# Shaping a minibinder against a flavin reductase family protein

The target, a flavin reductase family protein from Actinomycetes: MIQDRQTAPPLPRPDLRRAFGQFPSGVTAIAALVDGTALGIAVSSFTTVSLDPPLVSICVMETSRTWERLRTADRIGVSVLGAEHAETARRLAAPAEHRFTAEDWCAGDGGAIRFTGTPAWLECSLEQEIPAGDHVLALLRIRRVESDAAVLPLVYHASGFHRLAH

The starting binder, of 80 residues: MNDESYTPEERREFVEAIIAFVRAQQKRLGYLDESFDEIVEKIRELGDDSLESFKALKEYLIDEGFDFFLHNFERGRYPV

Predicted starting complex, target first:
């Protein structure tokens, strides 16, 4: 159906934006070598999906120049960023030439990039992409996982990067 | 295009927000990096009131890789 004949008025954009702005999230770095070049983005849309099969998801812009290339990688690294990684997140949210200038990352044999000192890292491959309006929901299959419960996570909320109290 | 749904006020809010975001990055990552000054200058150039310039601004930001800002601005979550 192209159009709902009994459409309600669209919800006001300011109301939606205010509501969405209240939702806290983690921050993940999605990164890999592609043709020998380190590529990556920070996303606030990561969530766990399934244990069997082991799946996570991210929601990225359909127009993302970085995702357009990252999606071709054999292995994609997903780093759950820690409380000490606000600067890493800011670099990954900057233009591409600034993203990998620090010495806080490395690549594995399959090209997945890992940031050091994170609470969790997942080595993934692209399982499926689902169109979702102006975004794509990417399902990533976890191939390898490492975690460190002693490292507290970075939190994104109210347009800022935060640490948990403790 | 969804750009046409923005009021002039919303376009000004967008321009102010992306400039604030870029200046926050400049402050945190490298105040002396002149590339951030050039980006702000380009944003101001493209951020006038015309719809054509606003569309060009969004394309510029996509090309420069401001994915995190663009994703979060529409969701009321843009970083500062």
């Amino acid at each position: 159906m192209i159009q709902d004949r009994q459409t309600a008025p669209p919800l006001p954009r300011p109301d939606l934006r205010r509501a969405f702005g209240q939702f806290p999230s983690g921050v993940t770095a999605i990164a890999a070598l592609v043709d020998g070049t380190a590529l990556g983005i920070a996303v606030s849309s990561f969530t766990t999906v399934s244990l069997d099969p082991p799946l996570v998801s991210i929601c990225v812009m359909e127009t993302s120049r970085t995702w357009e290339r990252l999606r071709t990688a054999d292995r994609i690294g997903v780093s759950v960023l820690g409380a000490e990684h606000a600067e890493t997140a800011r670099r990954l949210a900057a233009p591409a030439e600034h993203r990998f200038t620090a010495e806080d990352w490395c690549a594995g044999d399959g090209g997945a990039i890992r940031f050091t000192g994170t609470p969790a890292w997942l080595e993934c491959s692209l399982e499926q992409e689902i169109p979702a309006g102006d975004h794509v929901l990417a399902l990533l299959r976890i191939r390898r996982v490492e975690s460190d419960a002693a490292v507290l996570p970075l939190v994104y909320h109210a347009s800022g990067f935060h640490r948990l109290a403790h | 295009m969804n750009d046409e749904s923005y009021t002039p006020e919303e376009r000004r809010e967008f321009v102010e927000a992306i400039i604030a975001f870029v200046r926050a990055q400049q402050k945190r990552l490298g105040y002396l990096d002149e590339s951030f000054d050039e980006i702000v200058e380009k944003i101001r150039e493209l951020g006038d009131d015309s719809l054509e310039s606003f569309k060009a601004l969004k394309e510029y930001l996509i090309d420069e890789g401001f994915d995190f800002f663009l994703h979060n601005f529409e969701r009321g979550r843009y970083p500062v």

The site combined the target arginines R13, R17, R65 and R90, a largely nonpolar patch including A42, V43, A93, Y156 and F161, and a stretch running from A94 to R99. The starting binder met it with its first helix, its fourth helix and several positions between and beyond them. Every structure and outcome described here was computed, not measured.

Each trial made several edits to the best design so far, the incumbent, and was compared with it. Edited positions always belong to the binder.

## The rim near R90 and the binder's tail

Trial 1 changed R to E at position 28, S to V at 35, R to H at 75 and P to T at 79. Predicted binding was stronger. In helix 1, R28 had held a positive charge beside target R90, and glutamate kept the contact without that likely repulsion. In helix 2, V35 rested against target H98, which serine had only grazed. H75 stayed against target F20 but lost a backbone hydrogen bond to target G21, while T79 took over from binder Y78 in bonding to target S159. No edit could be credited alone, and all four entered the incumbent.

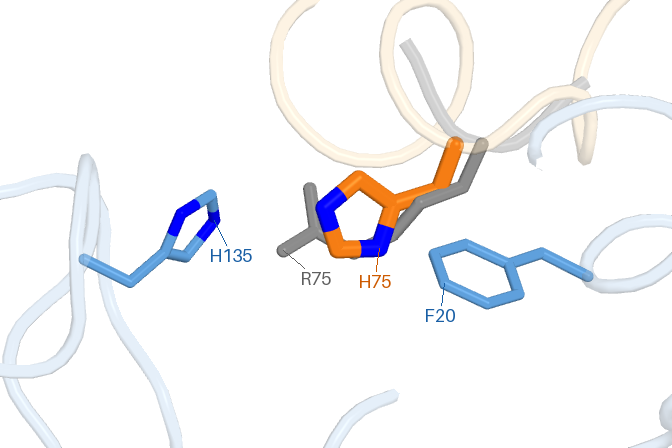
R to H at position 75 beside target F20 and H135, with the old side chain gray, the new one orange and the target's residues blue. Here and below, any dashes link polar atoms that lie close in one sampled model; a bond that most other predictions lack is treated as absent in the text.

Trial 2 changed E to D at position 13, E to R at 28, I to V at 62 and T to I at 79. Predicted affinity was far lower. Arginine restored the like charge beside target R90. The smaller V62 still reached target T63 but no longer R65, and D13 lost what little contact glutamate had with target R17. I79 kept the backbone bond to target S159. Repulsion and shortened reach may both have contributed.

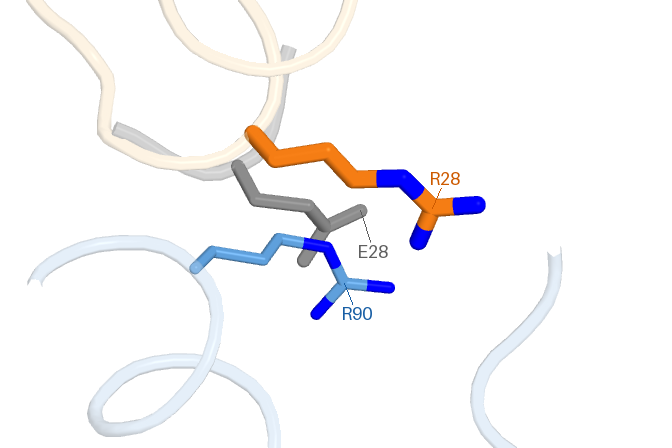
E to R at position 28, with target R90.

Trial 3, E to L at position 64 and R to Q at 77, left predicted binding about the same. At the end of helix 3, leucine settled against target P95, a nonpolar ring that glutamate had scarcely met. In the tail, Q77 gave up arginine's hydrogen bonds to target F23 and S25 and bonded to the backbone of target A158 and S159, while binder T79 lost its bond. Gains and losses may have cancelled, and the incumbent stayed.

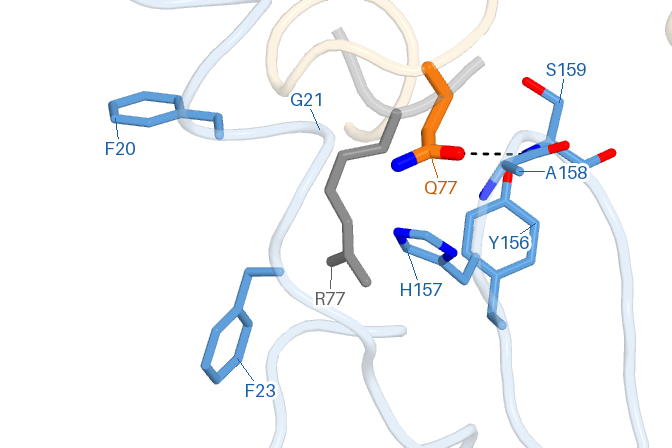
R to Q at position 77, with target F20, G21, F23 and Y156 through S159.

## Helix 4 and the loop beyond it

In trial 4, the edits were E to F at position 59, F to M at 68, F to I at 73 and T to L at 79. The predicted effect was strongly negative, and the binder could not be placed reliably. In the incumbent, E59 formed a salt bridge with target R65, and F73 lay along target R17. F68 sat among target A42, V43, S44, A93, Y156 and F161, a space that a flexible methionine might fill less well than a broad ring. Any of these losses could have mattered.

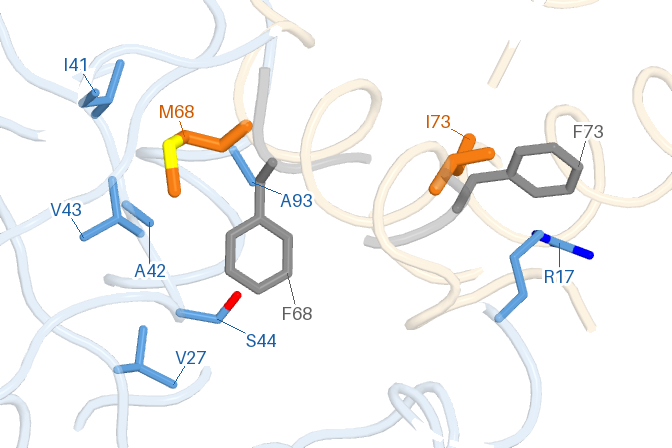
F to M at position 68 and F to I at 73, laid onto the incumbent's pose, with target R17, V27, I41 through S44 and A93.

Trial 5 changed E to L at position 64, E to L at 74, R to Q at 77 and Y to I at 78, and came out ahead in the prediction. L64 again met target P95. L74 found target M61, a natural hydrophobic partner, whereas glutamate had only brushed target R17. I78 exchanged tyrosine's contact with target S159 for one with Y156, and its backbone bonded to target R17. Q77 now bonded to the backbone of target F20 and F23, and binder H75 gained contacts with target G21 and H135.

Since the edits at 64 and 77 had been neutral as a pair, the gain probably came from 74, 78 or their interplay with that pair. All four were carried forward.

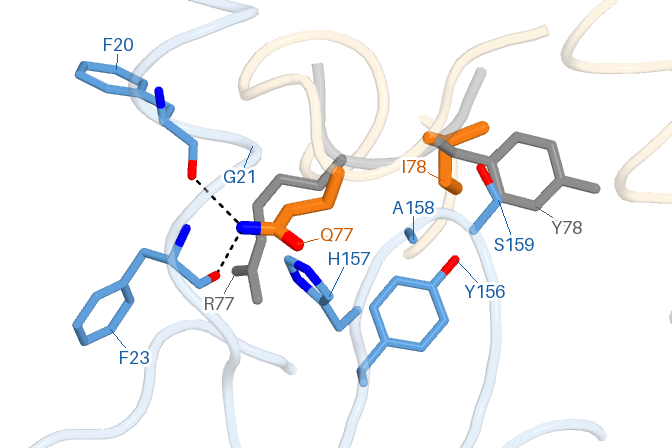
R to Q at position 77 and Y to I at 78, with target F20, G21, F23 and Y156 through S159.

## Around the target's R13 and R65

Trial 6 changed E to Q at position 10 and F to Q at 36. This was expected to hurt binding. E10 in helix 1 had formed a salt bridge with target R13, but the uncharged glutamine only skimmed target P14. Position 36 remained at the fringe of target A94 and P95. Elsewhere, binder Q25 shifted from target R90 toward A93 and A94, and binder L74 left target M61. The lost charge pair was the most direct explanation, though it was not tested alone.

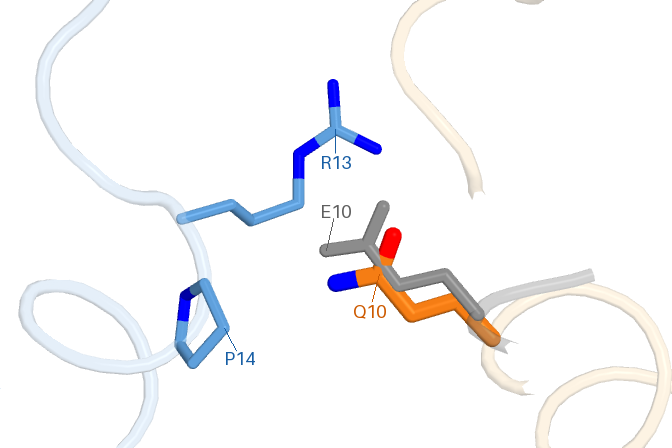
E to Q at position 10, with target R13 and P14.

Trial 7 combined E to Q at position 28, E to K at 59, I to Q at 62 and F to Q at 66. Predicted binding was much weaker, with no dependable placement of the binder. Lysine put a positive charge where glutamate had paired with target R65. Polar glutamines replaced I62, which had leaned on target T63 and R65, and F66, which had covered target P95. E28 also lost its charge near target R90, so several supports were probably disturbed at once.

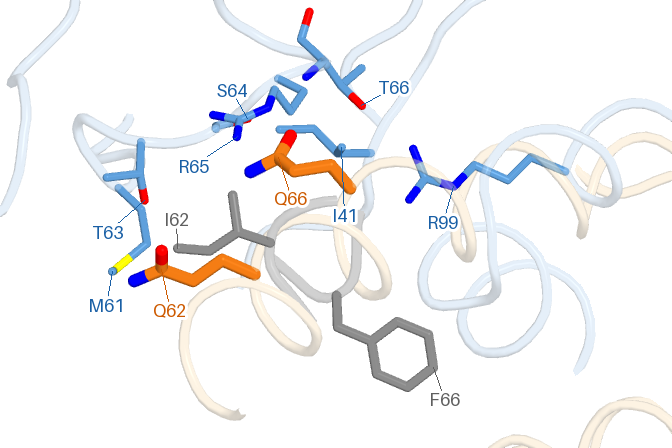
F to Q at position 66 and I to Q at 62, laid onto the incumbent's pose, with target I41, M61, T63 through T66 and R99.

Trial 8, I to E at position 62 and H to L at 71, fell far behind in the prediction and also gave no trustworthy complex. Glutamate might seem suited to target R65, but binder E59 and D63 were already close by, and a third acid may have served less well than isoleucine's hydrocarbon. In helix 4, leucine could not reproduce the hydrogen bond from H71 to target H135. The two effects could not be separated.

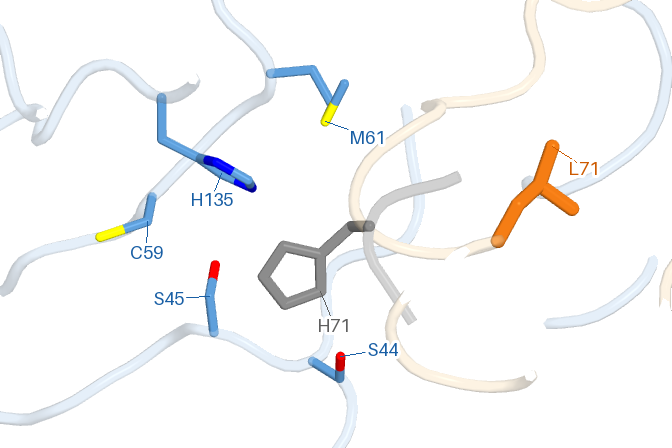
H to L at position 71, laid onto the incumbent's pose, with target S44, S45, C59, M61 and H135.

Trial 9 changed S to L at position 5, F to Y at 36, I to L at 62 and D to N at 67. Predicted affinity was lower. N67, in helix 4, stayed beside target S64 without aspartate's hydrogen bond, perhaps because a neutral amide is a poorer acceptor. L62 touched target T63 but not R65, and L5 bonded to target R13 through its backbone. Y36 reached target P95, while binder I39 lost that contact.

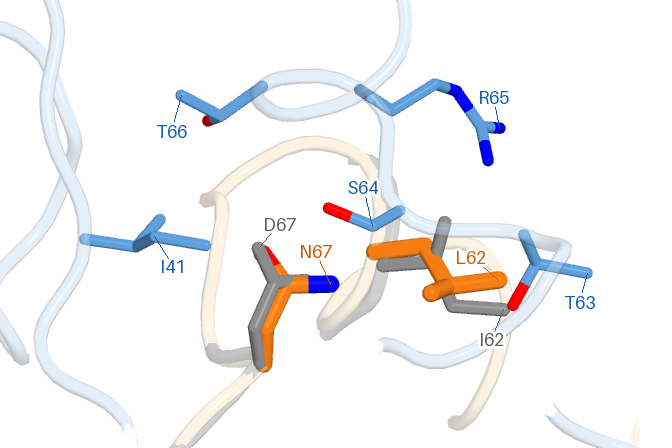
D to N at position 67 and I to L at 62, with target I41 and T63 through T66.

For trial 10, S to D at position 5 and G to M at 76, the predicted effect was strongly negative, and the binder's position became uncertain. S5 had hydrogen-bonded to target R13, a partner that should tolerate aspartate. G76 lay just after helix 4, in light contact with target R17 and G21. Methionine may have crowded that turn or disfavored a backbone shape open to glycine, although the cause remained unresolved.

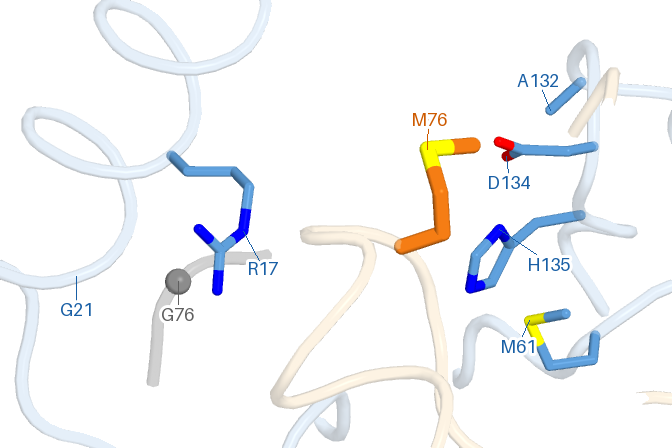
G to M at position 76, laid onto the incumbent's pose, with target R17, G21, M61, A132, D134 and H135.

Trial 11 changed F to H at position 21 and I to L at 62, and predicted binding was weaker. H21 lost phenylalanine's marginal contact with target A93. This time leucine kept both target T63 and R65, though binder I78 slipped off target Y156. These small changes did not clearly explain the result, and the incumbent stayed.

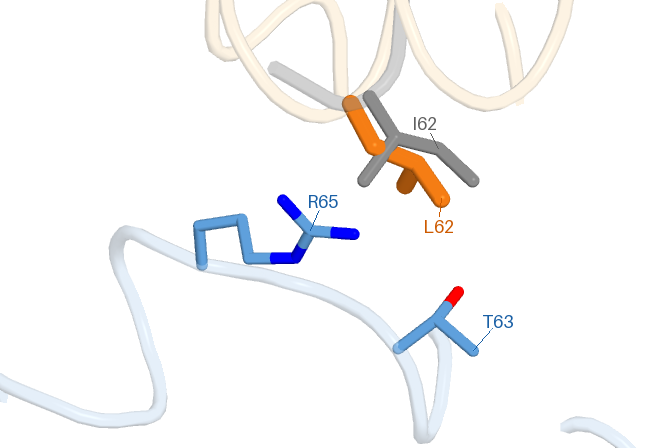
I to L at position 62, with target T63 and R65.

## The P95 surface and the flanks of helix 4

Trial 12 changed G to P at position 30 and F to Y at 36, which was expected to help binding. Tyrosine lay against target P95, where phenylalanine had made only glancing contact, and aromatic rings pair well with proline. P30 made no lasting contact with the target but may have stiffened the loop after helix 1. Y36 had also appeared in the unfavorable trial 9, among other edits, so its own contribution stayed uncertain. Both edits joined the incumbent.

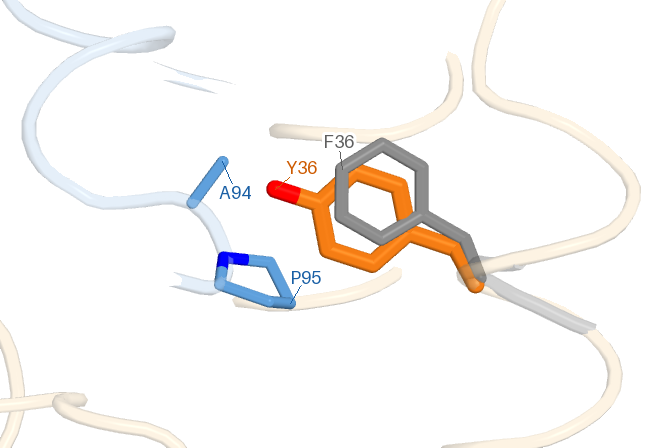
F to Y at position 36, with target A94 and P95.

In trial 13, L to D at position 64, L to D at 70, F to V at 73 and I to E at 78 made predicted affinity far lower. The binder shifted on the target. D64 largely withdrew from target P95, V73 left target R17, and E78 had no steady partner. D70 stayed by target M61 and gained a salt bridge with R17, but binder E13 lost its own bridge to that arginine. The new charge pair apparently could not repay the loss of so much hydrophobic contact.

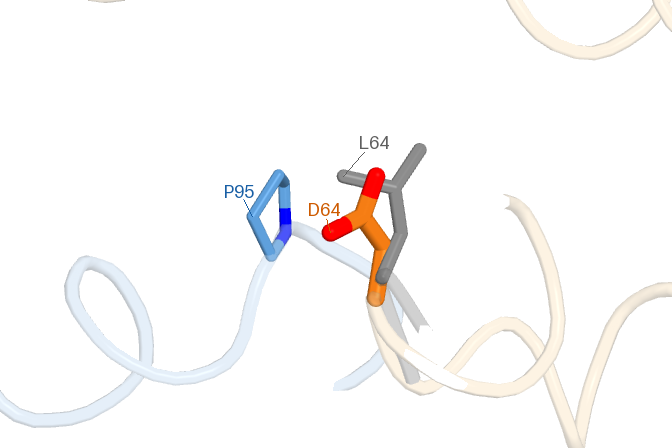
L to D at position 64, with target P95.

Trial 14 changed Y to F at position 6, E to K at 59, G to L at 65 and F to V at 73. It came out far behind in the prediction, without a credible binding arrangement. The edits again removed the acid facing target R65 and the ring along target R17. They also put a bulky side chain on loop residue G65, whose backbone had bonded to target R99, and took the hydroxyl from Y6 beside target R13. No single cause could be identified.

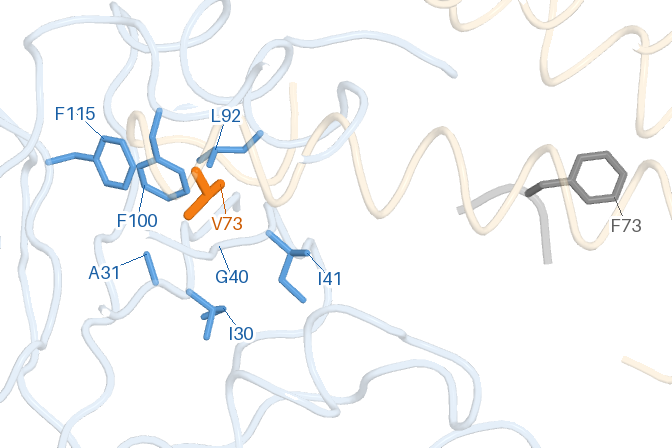
F to V at position 73, laid onto the incumbent's pose, with target I30, A31, G40, I41, L92, F100 and F115.

Trial 15 changed E to D at position 10, Q to F at 25, Y to F at 31 and F to M at 66. Predicted binding was much weaker. The shorter D10 no longer reached target R13. F25 touched target R90, A93 and F161 but could not make glutamine's hydrogen bonds to R90. F31, lacking a hydroxyl, lost the bond to target E87 and lay against target H98, while M66 remained on target P95. The added nonpolar contacts seemed a poor exchange for specific polar ones.

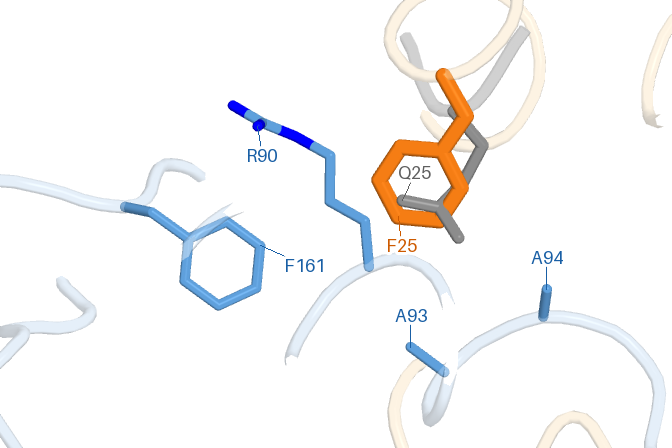
Q to F at position 25, with target R90, A93, A94 and F161.

Trial 16 restored four starting residues: V to S at position 35, Y to F at 36, L to E at 74 and H to R at 75. The predicted effect was negative. E74 gave up target M61 and brought a like charge near target D134, and F36 moved from target P95 to A94. R75 gained a salt bridge with target D134, and S35 a hydrogen bond to target H98, but these apparently did not compensate.

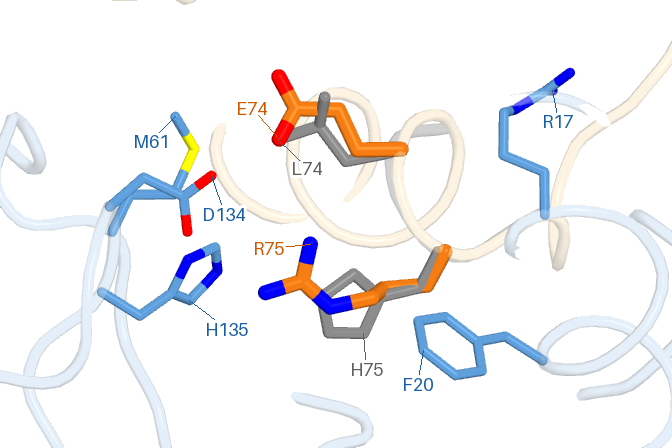
H to R at position 75 and L to E at 74, with target R17, F20, M61, D134 and H135.

## The whole interface

The best design came from trial 12 and carried the edits of trials 1, 5 and 12. Its predicted binding was far stronger than that of the starting binder, and its interface was modelled with confidence.

Its sequence: MNDESYTPEERREFVEAIIAFVRAQQKELPYLDEVYDEIVEKIRELGDDSLESFKALKEYLIDLGFDFFLHNFLHGQITV

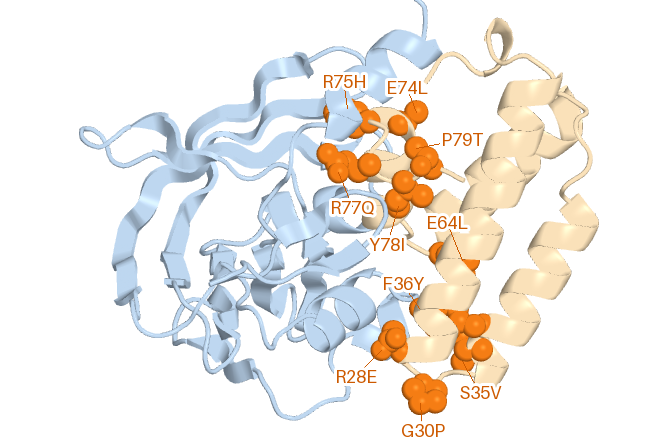
The final complex, with the target pale blue, the binder pale orange and the side chains that differ from the start as orange spheres.

## What the target wants from a binder

Because edits always came in groups, these preferences are inferences. At the center, the predictions favored binder helix 4 with aromatic F68 in the target's nonpolar patch, F73 along target R17, and leucines at 70 and 74 against target M61. Binder D67, H71 and N72 supplied hydrogen bonds to target S64, H135 and S44. In the tail, Q77, I78 and T79 lay near target Y156 and S159, with much of the bonding made through the backbone.

At the rim, the predictions favored acids facing the target's arginines: E10 at R13, E13 at R17, E28 near R90, and E59 and D63 at R65. They also favored hydrogen-bonding side chains at binder positions 25 and 31, and isoleucine at 62, every replacement of which belonged to a variant predicted to bind less well. Target P95 and H98 suited nonpolar or aromatic partners, here binder V35, Y36, I39, L64 and F66.

The predictions argued against positive charges at binder positions 28 and 59, shortening or neutralizing E10, replacing the rings at 68 and 73, enlarging the glycines at 65 and 76, and trading hydrophobic contacts for acids, even where a new salt bridge formed.